# Reshaping a nanobody against a DUF7673 protein

The target, a DUF7673 domain-containing protein from Paraburkholderia: MSTHDPFAAFMNKVLRGYPHNQSLIDEGRVALRRLYEFALGDTGESCVIAMVLLGLYDATRFPLPVQELRMLDRTLIDDVLRVLRMDLLAGSANIHHYFWGGEKIFEHLAKFWDFGE

The starting nanobody: QVKLEESGGGSVQAGGSLRLSCAASGHLPNVVNMGWFRQVPGKEREGVARISWKSGVTWYADSVRDRFTISQDNAKNTVYLQMNSLKLEDTAIYYCTLSKLRRSGGIEVTKVWGQGTQVTVSS

Structure prediction before any mutation:
């Protein structure tokens, strides 16, 4: 099984490749932790953030209606963009690998909202 | 058309325990969780604990983690909050809540509130 990710390699070339990836990962990991804690809330915005995170984790089970992002306030949007930059531009791992115990953390979030049933 | 009936509040000395109950009745489709908020006069309401309707997954505010336990009796549509090792700062009005999720025409989470029950912790 290949470990090569040609999309990640392509995006690295587009963004000058190497020097910015660690900054994207560092900012993205902090934003991801903030968003995860917010997703354990009880508001419509919390639900949308949960859908974003789960969509990055497993798009087949958890499709993301992109227009729902319009309801998010600016602080939340900024963090979503940081996570997307990490996920799409740094290209080194699936989103759940940025957490210790990763898959369990995302499956917990899905159960928290009763998603995927 | 959802009605929440809280009970179990009252006064207790610091270090003591109380158990709150909240029974839900009425039209209950689309419920995603039940839980508790609290409000100290002059401050905003804050979430205390929540339990997911189907899965039973729990969430707790950091200030009550390891002291409070939320549980549910699905047969009676009732949730309980066991409050142990109570502190003076736990004094507040406690509100049972129930949240519904609708995805028709966008995401909408709406919350139903109980009338509130006073919990007073004294030294």
């Amino acid at each position: 099984m290949s470990t090569h990710d040609p999309f990640a390699a392509f995006m690295n070339k587009v963004l000058r490749g190497y020097p910015h990836n660690q900054s994207l990962i560092d900012e993205g990991r902090v934003a991801l932790r903030r968003l995860y804690e917010f997703a354990l809330g009880d508001t419509g915005e919390s639900c949308v953030i949960a859908m974003v995170l789960l969509g990055l984790y497993d798009a087949t089970r958890f499709p993301l209606p992109v227009q729902e992002l319009r309801m998010l306030d600016r602080t939340l949007i900024d963090d979503v963009l940081r996570v997307l930059r990490m996920d799409l531009l740094a290209g080194s791992a699936n989103i759940h690998h940025y957490f210790w115990g990763g898959e369990k953390i995302f499956e917990h979030l899905a159960k928290f909202w009763d998603f995927g049933e | 058309q959802v009605k929440l009936e809280e009970s179990g509040g009252g006064s207790v000395q610091a270090g003591g325990s109380l158990r709150l109950s909240c029974a839900a009745s009425g039209h209950l489709p689309n419920v995603v969780n039940m839980g508790w908020f609290r409000q100290v006069p002059g401050k905003e309401r804050e979430g205390v604990a929540r339990i997911s309707w189907k899965s039973g997954v729990t969430w707790y505010a950091d200030s009550v983690r390891d002291r409070f336990t939320i549980s549910q009796d699905n047969a009676k549509n009732t949730v309980y909050l066991q409050m142990n090792s109570l502190k003076l700062e736990d004094t507040a009005i406690y509100y049972c809540t129930l949240s519904k999720l609708r995805r028709s025409g966008g995401i909408e989470v709406t919350k139903v509130w109980g009338q509130g029950t006073q919990v007073t912790v004294s030294s």

Residues are numbered sequentially along each chain, without an antibody numbering scheme. All the structures and binding changes here were computed, and none was measured.

Let's begin with the site. The nanobody's CDR2 lay against target K111, F112 and D114, where a helix runs into a loop. Its CDR3 laid I107 over a largely hydrophobic patch around target C47, V48 and M51. Between these areas, an acidic loop residue, target D42, formed salt bridges with binder R50 and K111. Each variant was made from the best design so far, which we'll call the parent.

## S99→L

Against the parent, the S99→L variant was predicted to be much the weaker binder. Serine 99, in CDR3, had only grazed target D42, and with leucine there the complex could not be modelled reliably. A greasy side chain beside a carboxylate may have been costly, but the contacts cannot tell us. The starting design remained the parent.

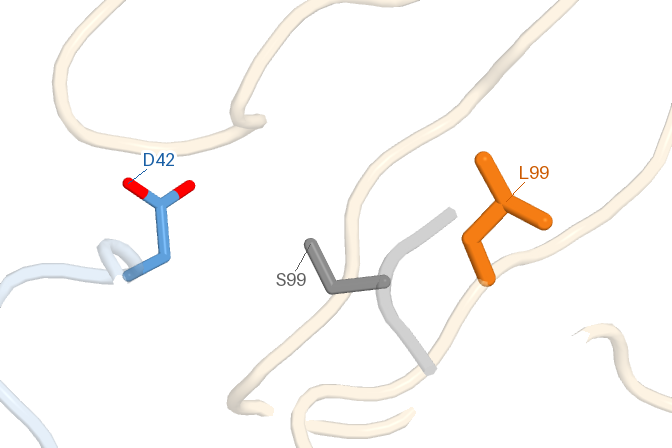
S99→L beside target D42, with the old side chain in gray, the new one in orange and target residues in blue. Dashes in these pictures mark polar contacts in a single prediction; the text follows the consensus of the predictions, so the two can differ.

## N33→R + S99→L + L101→R

The modelled interaction benefited from N33→R + S99→L + L101→R. In CDR1, asparagine 33 had hardly reached target D42. Arginine formed a salt bridge with it, hydrogen-bonded to the backbone of target G41 and F112, and lay against F112 and W113. Binder L99 now touched target D42 and W113, while position 101 traded its contact with target C47 for one with F115 and a hydrogen bond to the W113 backbone.

Notice that the same leucine had fared badly alone, so its effect seemed to depend on one or both arginines. All three substitutions went into the new parent.

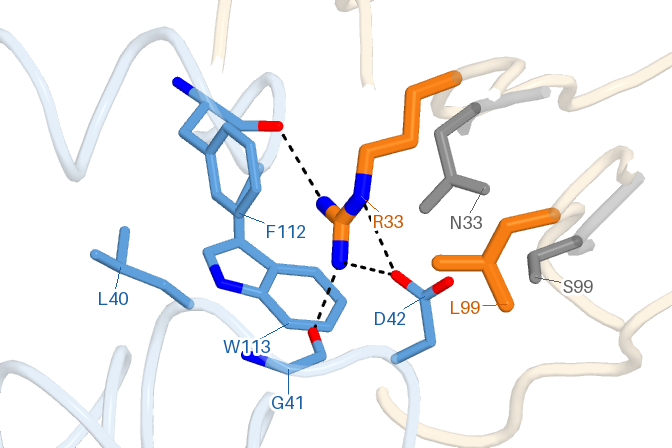
N33→R and S99→L with target L40, G41, D42, F112 and W113.

## R33→S + K111→M

Our calculations indicated that R33→S + K111→M strongly disfavored complex formation. Both binder residues had formed salt bridges with target D42. Serine is too short to replace arginine's network, and methionine is roughly lysine's length without its charge. No trustworthy arrangement emerged, plausibly because D42 had lost two partners at once, and the parent stayed.

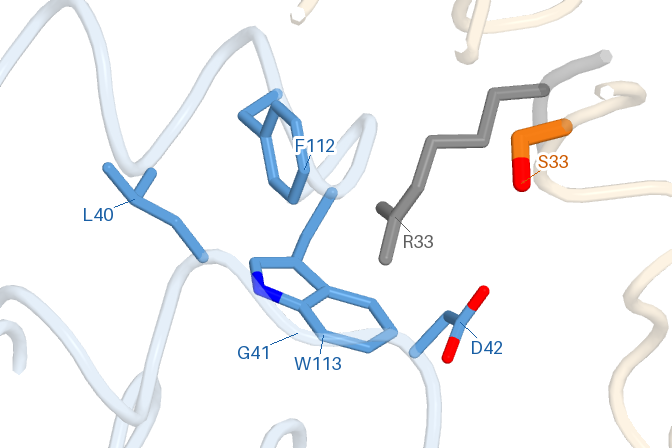
R33→S with target L40, G41, D42, F112 and W113.

## R33→K + R50→S + G105→D

The R33→K + R50→S + G105→D variant was predicted to bind far less strongly, and no convincing complex was found. Binder R50, in CDR2, had paired with target D42 and hydrogen-bonded to the L40 backbone, while G105, in CDR3, had made no lasting contact. Losing both arginines around D42 was a likely cause, although the added acid could also have mattered. The variant was dropped.

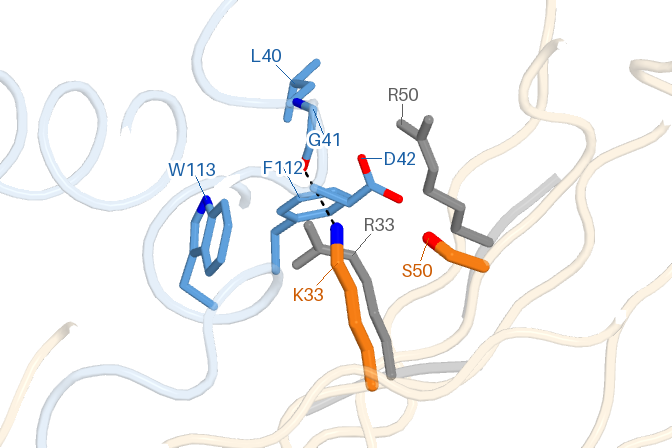
R33→K and R50→S with target L40, G41, D42, F112 and W113.

## V109→T

With V109→T, what we saw in the prediction was looser binding. This CDR3 valine had rested against target T43, whereas threonine only brushed D42, T43, G44 and W113. The two side chains have nearly the same shape, with a hydroxyl replacing a methyl, so the spot seemed to prefer a nonpolar surface. Valine was kept.

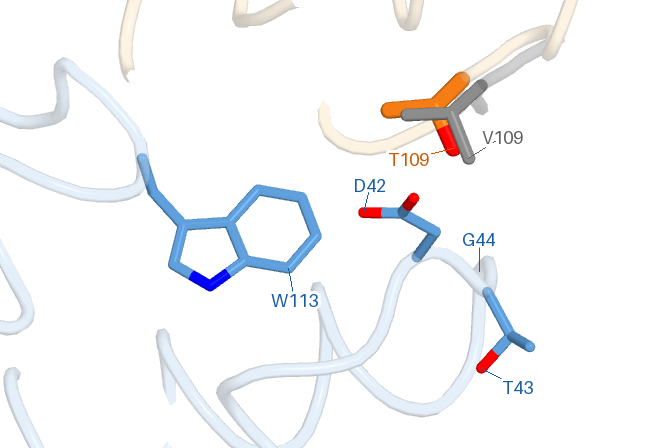
V109→T with target D42, T43, G44 and W113.

## K54→N

Compared with the parent, the K54→N variant was predicted to be the stronger binder. In CDR2, lysine had formed a salt bridge with target D114. Asparagine made a hydrogen bond instead, and binder V109 picked up a contact with target G44. An exposed salt bridge competes with water and restrains a flexible side chain, so a short amide may serve at least as well. N54 was carried forward.

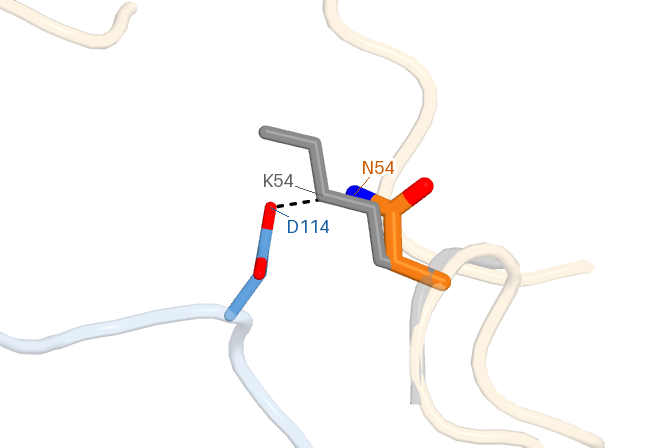
K54→N beside target D114.

## R33→D + L99→P

The computed interaction suffered badly with R33→D + L99→P, and the binder could not be placed with any certainty. Aspartate put a negative charge where binder R33 had paired with target D42. Proline replaced the leucine touching target D42 and W113, and may have distorted the base of CDR3. Either could have been enough, and neither was kept.

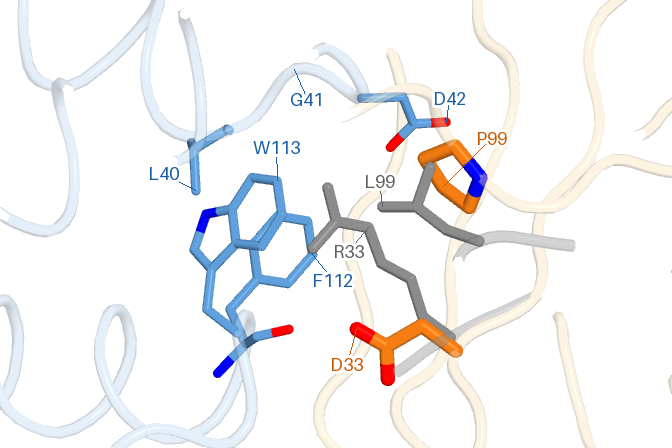
R33→D and L99→P, laid onto the parent's pose, with target L40, G41, D42, F112 and W113.

## R33→K + N54→K

Our calculations indicated that R33→K + N54→K weighed heavily against complex formation. Binder K33 kept the hydrogen bond to target G41 and the aromatic contacts, but lost the D42 salt bridge and the bond to the F112 backbone. Binder K54 touched target D114 without hydrogen-bonding, and V109 came away from target T43 and G44.

Charge alone seemed insufficient at position 33, since arginine's broad guanidinium can reach more partners than lysine's single amine. Position 54 may have shared the blame, however. The parent stood.

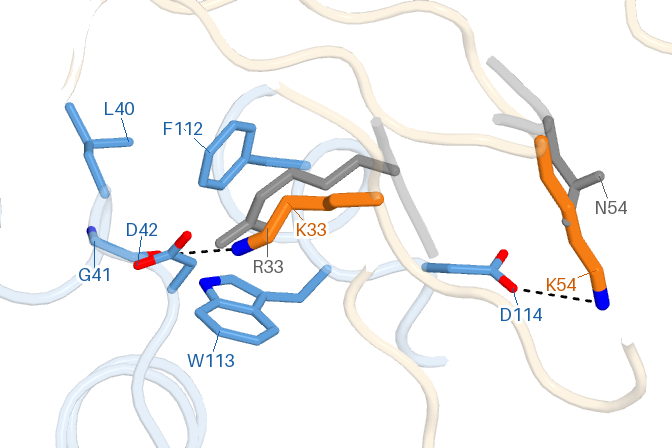
R33→K and N54→K with target L40, G41, D42, F112, W113 and D114.

## S52→K

The S52→K variant was expected to bind much less strongly, and gave no dependable structure. This CDR2 serine had been close enough to hydrogen-bond to the backbone of target F112. A long, charged side chain probably had no room there, so serine stayed.

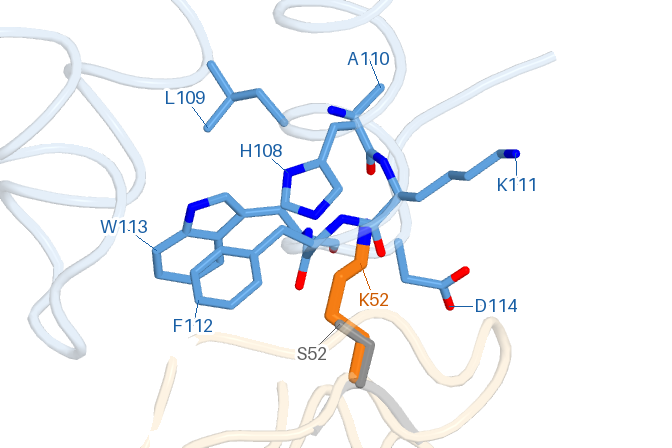
S52→K, laid onto the parent's pose, with target H108 through D114.

## R50→H

When R50→H was introduced, the modelled binding loosened. Histidine still touched target F112, but lost the D42 salt bridge and the hydrogen bond to the L40 backbone. The change also spread, as binder R33 lost its own links to target G41, D42 and W113. This suggested that the two arginines worked together, and that a shorter, mostly neutral side chain could not stand in. R50 was retained.

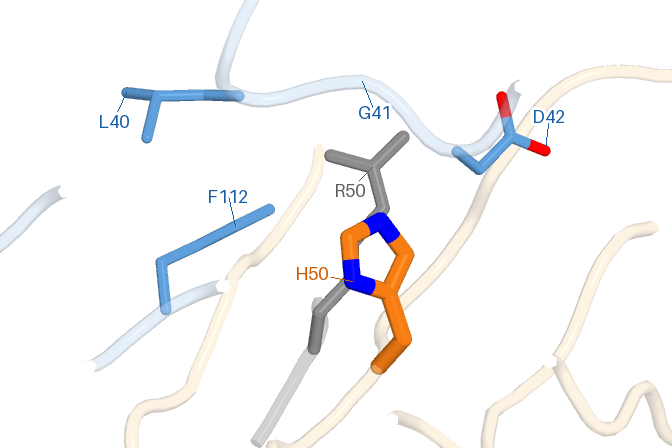
R50→H with target L40, G41, D42 and F112.

## R101→G + I107→N

Beside the parent, the R101→G + I107→N variant was predicted to be a far weaker binder, with no credible binding mode. Binder R101 had touched target C47 and F115 and hydrogen-bonded to the W113 and D114 backbone, while I107 had covered target C47, V48, M51 and E68. Glycine removed one side chain, and asparagine offered a polar group to a mostly greasy patch. CDR3 probably lost much of its grip, and the parent was unchanged.

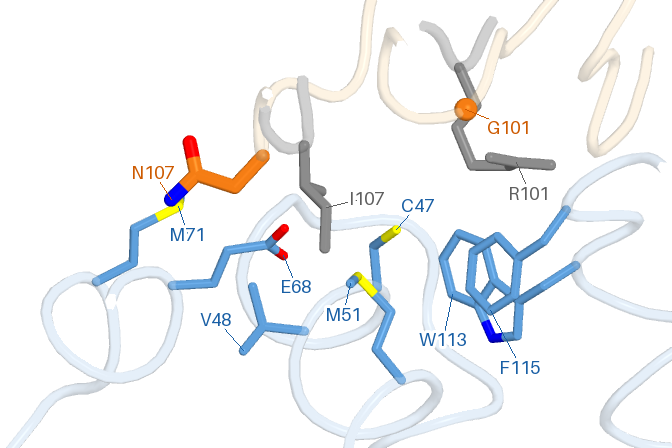
R101→G and I107→N with target C47, V48, M51, E68, M71, W113 and F115.

## V32→I + S55→A

The predicted interaction gained from V32→I + S55→A. Position 32, in CDR1, still touched target W113, and position 55, in CDR2, still touched target K111. Binder V57 gained a contact with target F112, while binder S52 lost its hydrogen bond and V109 its contact with target G44. Slightly more nonpolar surfaces may have fitted better, but the contacts offered no clear explanation. Both substitutions joined the parent.

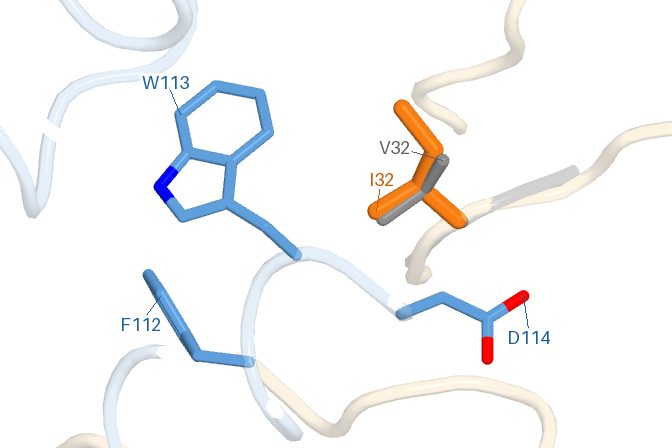
V32→I with target F112, W113 and D114.

## N54→K

Our calculations indicated that N54→K was roughly neutral toward complex formation. Lysine restored the salt bridge with target D114 in place of asparagine's hydrogen bond, and binder I107 lost touch with target V48. So asparagine's earlier advantage apparently depended on its surroundings. With nothing gained, N54 stayed.

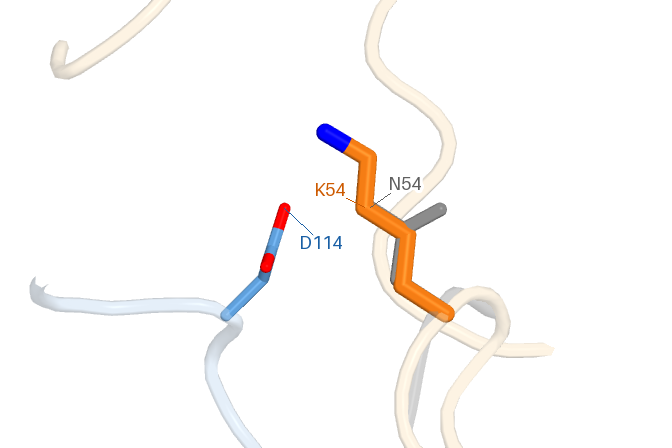
N54→K beside target D114.

## R50→Y + L99→E

The R50→Y + L99→E variant was predicted to bind far less strongly, and its position on the target was unresolved. Tyrosine could not reproduce binder R50's salt bridge with target D42, and glutamate brought an acid to where L99 had touched that same aspartate. Lost attraction and added repulsion may both have contributed. The variant was set aside.

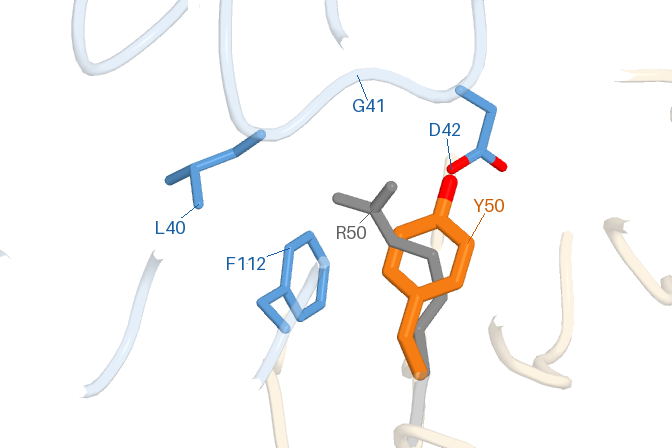
R50→Y, laid onto the parent's pose, with target L40, G41, D42 and F112.

## S52→I + K111→H

With S52→I + K111→H, the prediction showed much looser binding and no well-defined complex. Binder S52 had still sat against target F112, where isoleucine may have been too bulky, as lysine seemed to be. At binder position 111, histidine was unlikely to sustain the salt bridge with target D42. We cannot separate these effects, and both were discarded.

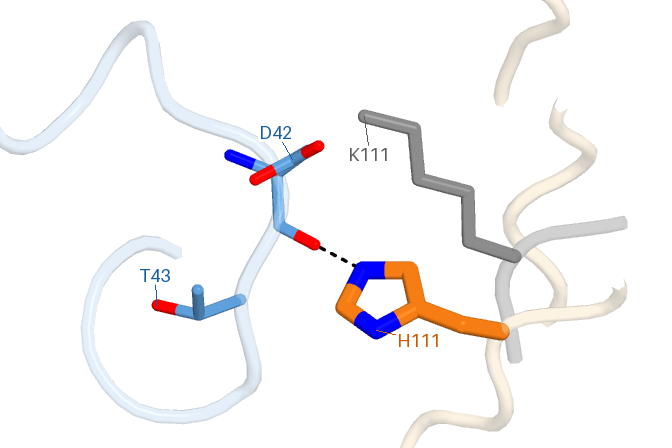
Binder K111→H with target D42 and T43.

## W53→Y + W59→L

Relative to the parent, the W53→Y + W59→L variant was predicted to be the stronger binder. Both positions lie in CDR2, and neither residue at 53 kept steady contact with the target. Tryptophan 59 had touched target F112, whereas leucine reached both F112 and L40. The smaller side chain may have nestled better between them, although an indirect effect of Y53 remained possible. Both were kept.

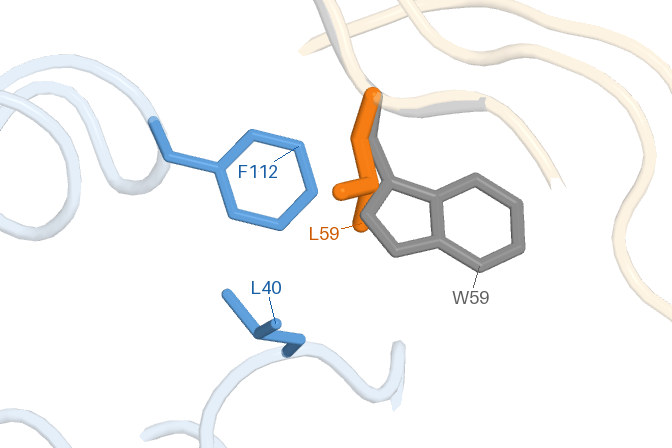
W59→L with target L40 and F112.

## What this target wants

That last variant was the best overall, predicted to bind far better than the starting nanobody through a confidently modelled interface.

Its sequence: QVKLEESGGGSVQAGGSLRLSCAASGHLPNVIRMGWFRQVPGKEREGVARISYNAGVTLYADSVRDRFTISQDNAKNTVYLQMNSLKLEDTAIYYCTLLKRRRSGGIEVTKVWGQGTQVTVSS

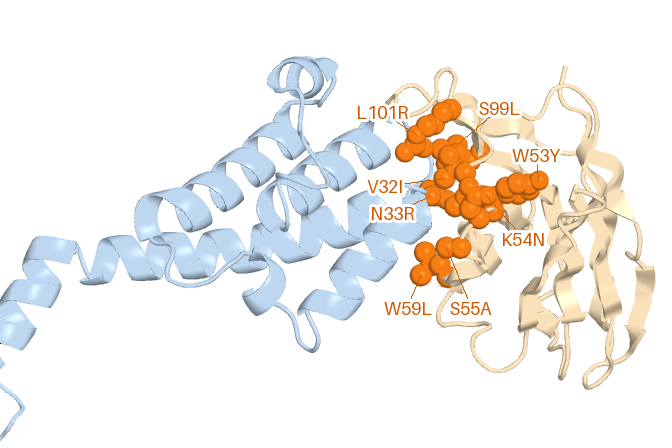
The whole final complex, with the target in pale blue, the binder in pale orange and the side chains that differ from the start as orange spheres.

Above all, the predictions favored positive charge around target D42, supplied by binder R33, R50 and K111. Arginine suited positions 33 and 50, where it also bonded to the target backbone, as R101 did at target W113.

Around that core they favored nonpolar side chains: binder I32 and L99 against target W113, L59 against L40 and F112, V109 against T43, and I107 over C47, V48 and M51. Several of these were tested only in combination, and L99 worked only once R33 and R101 accompanied it. Position 52 seemed to need a small residue, while position 54, facing target D114, accepted asparagine or lysine depending on context.

The predictions argued against removing the basic residues near target D42, bringing acids toward it, crowding binder position 52, or making CDR3's hydrophobic contacts polar.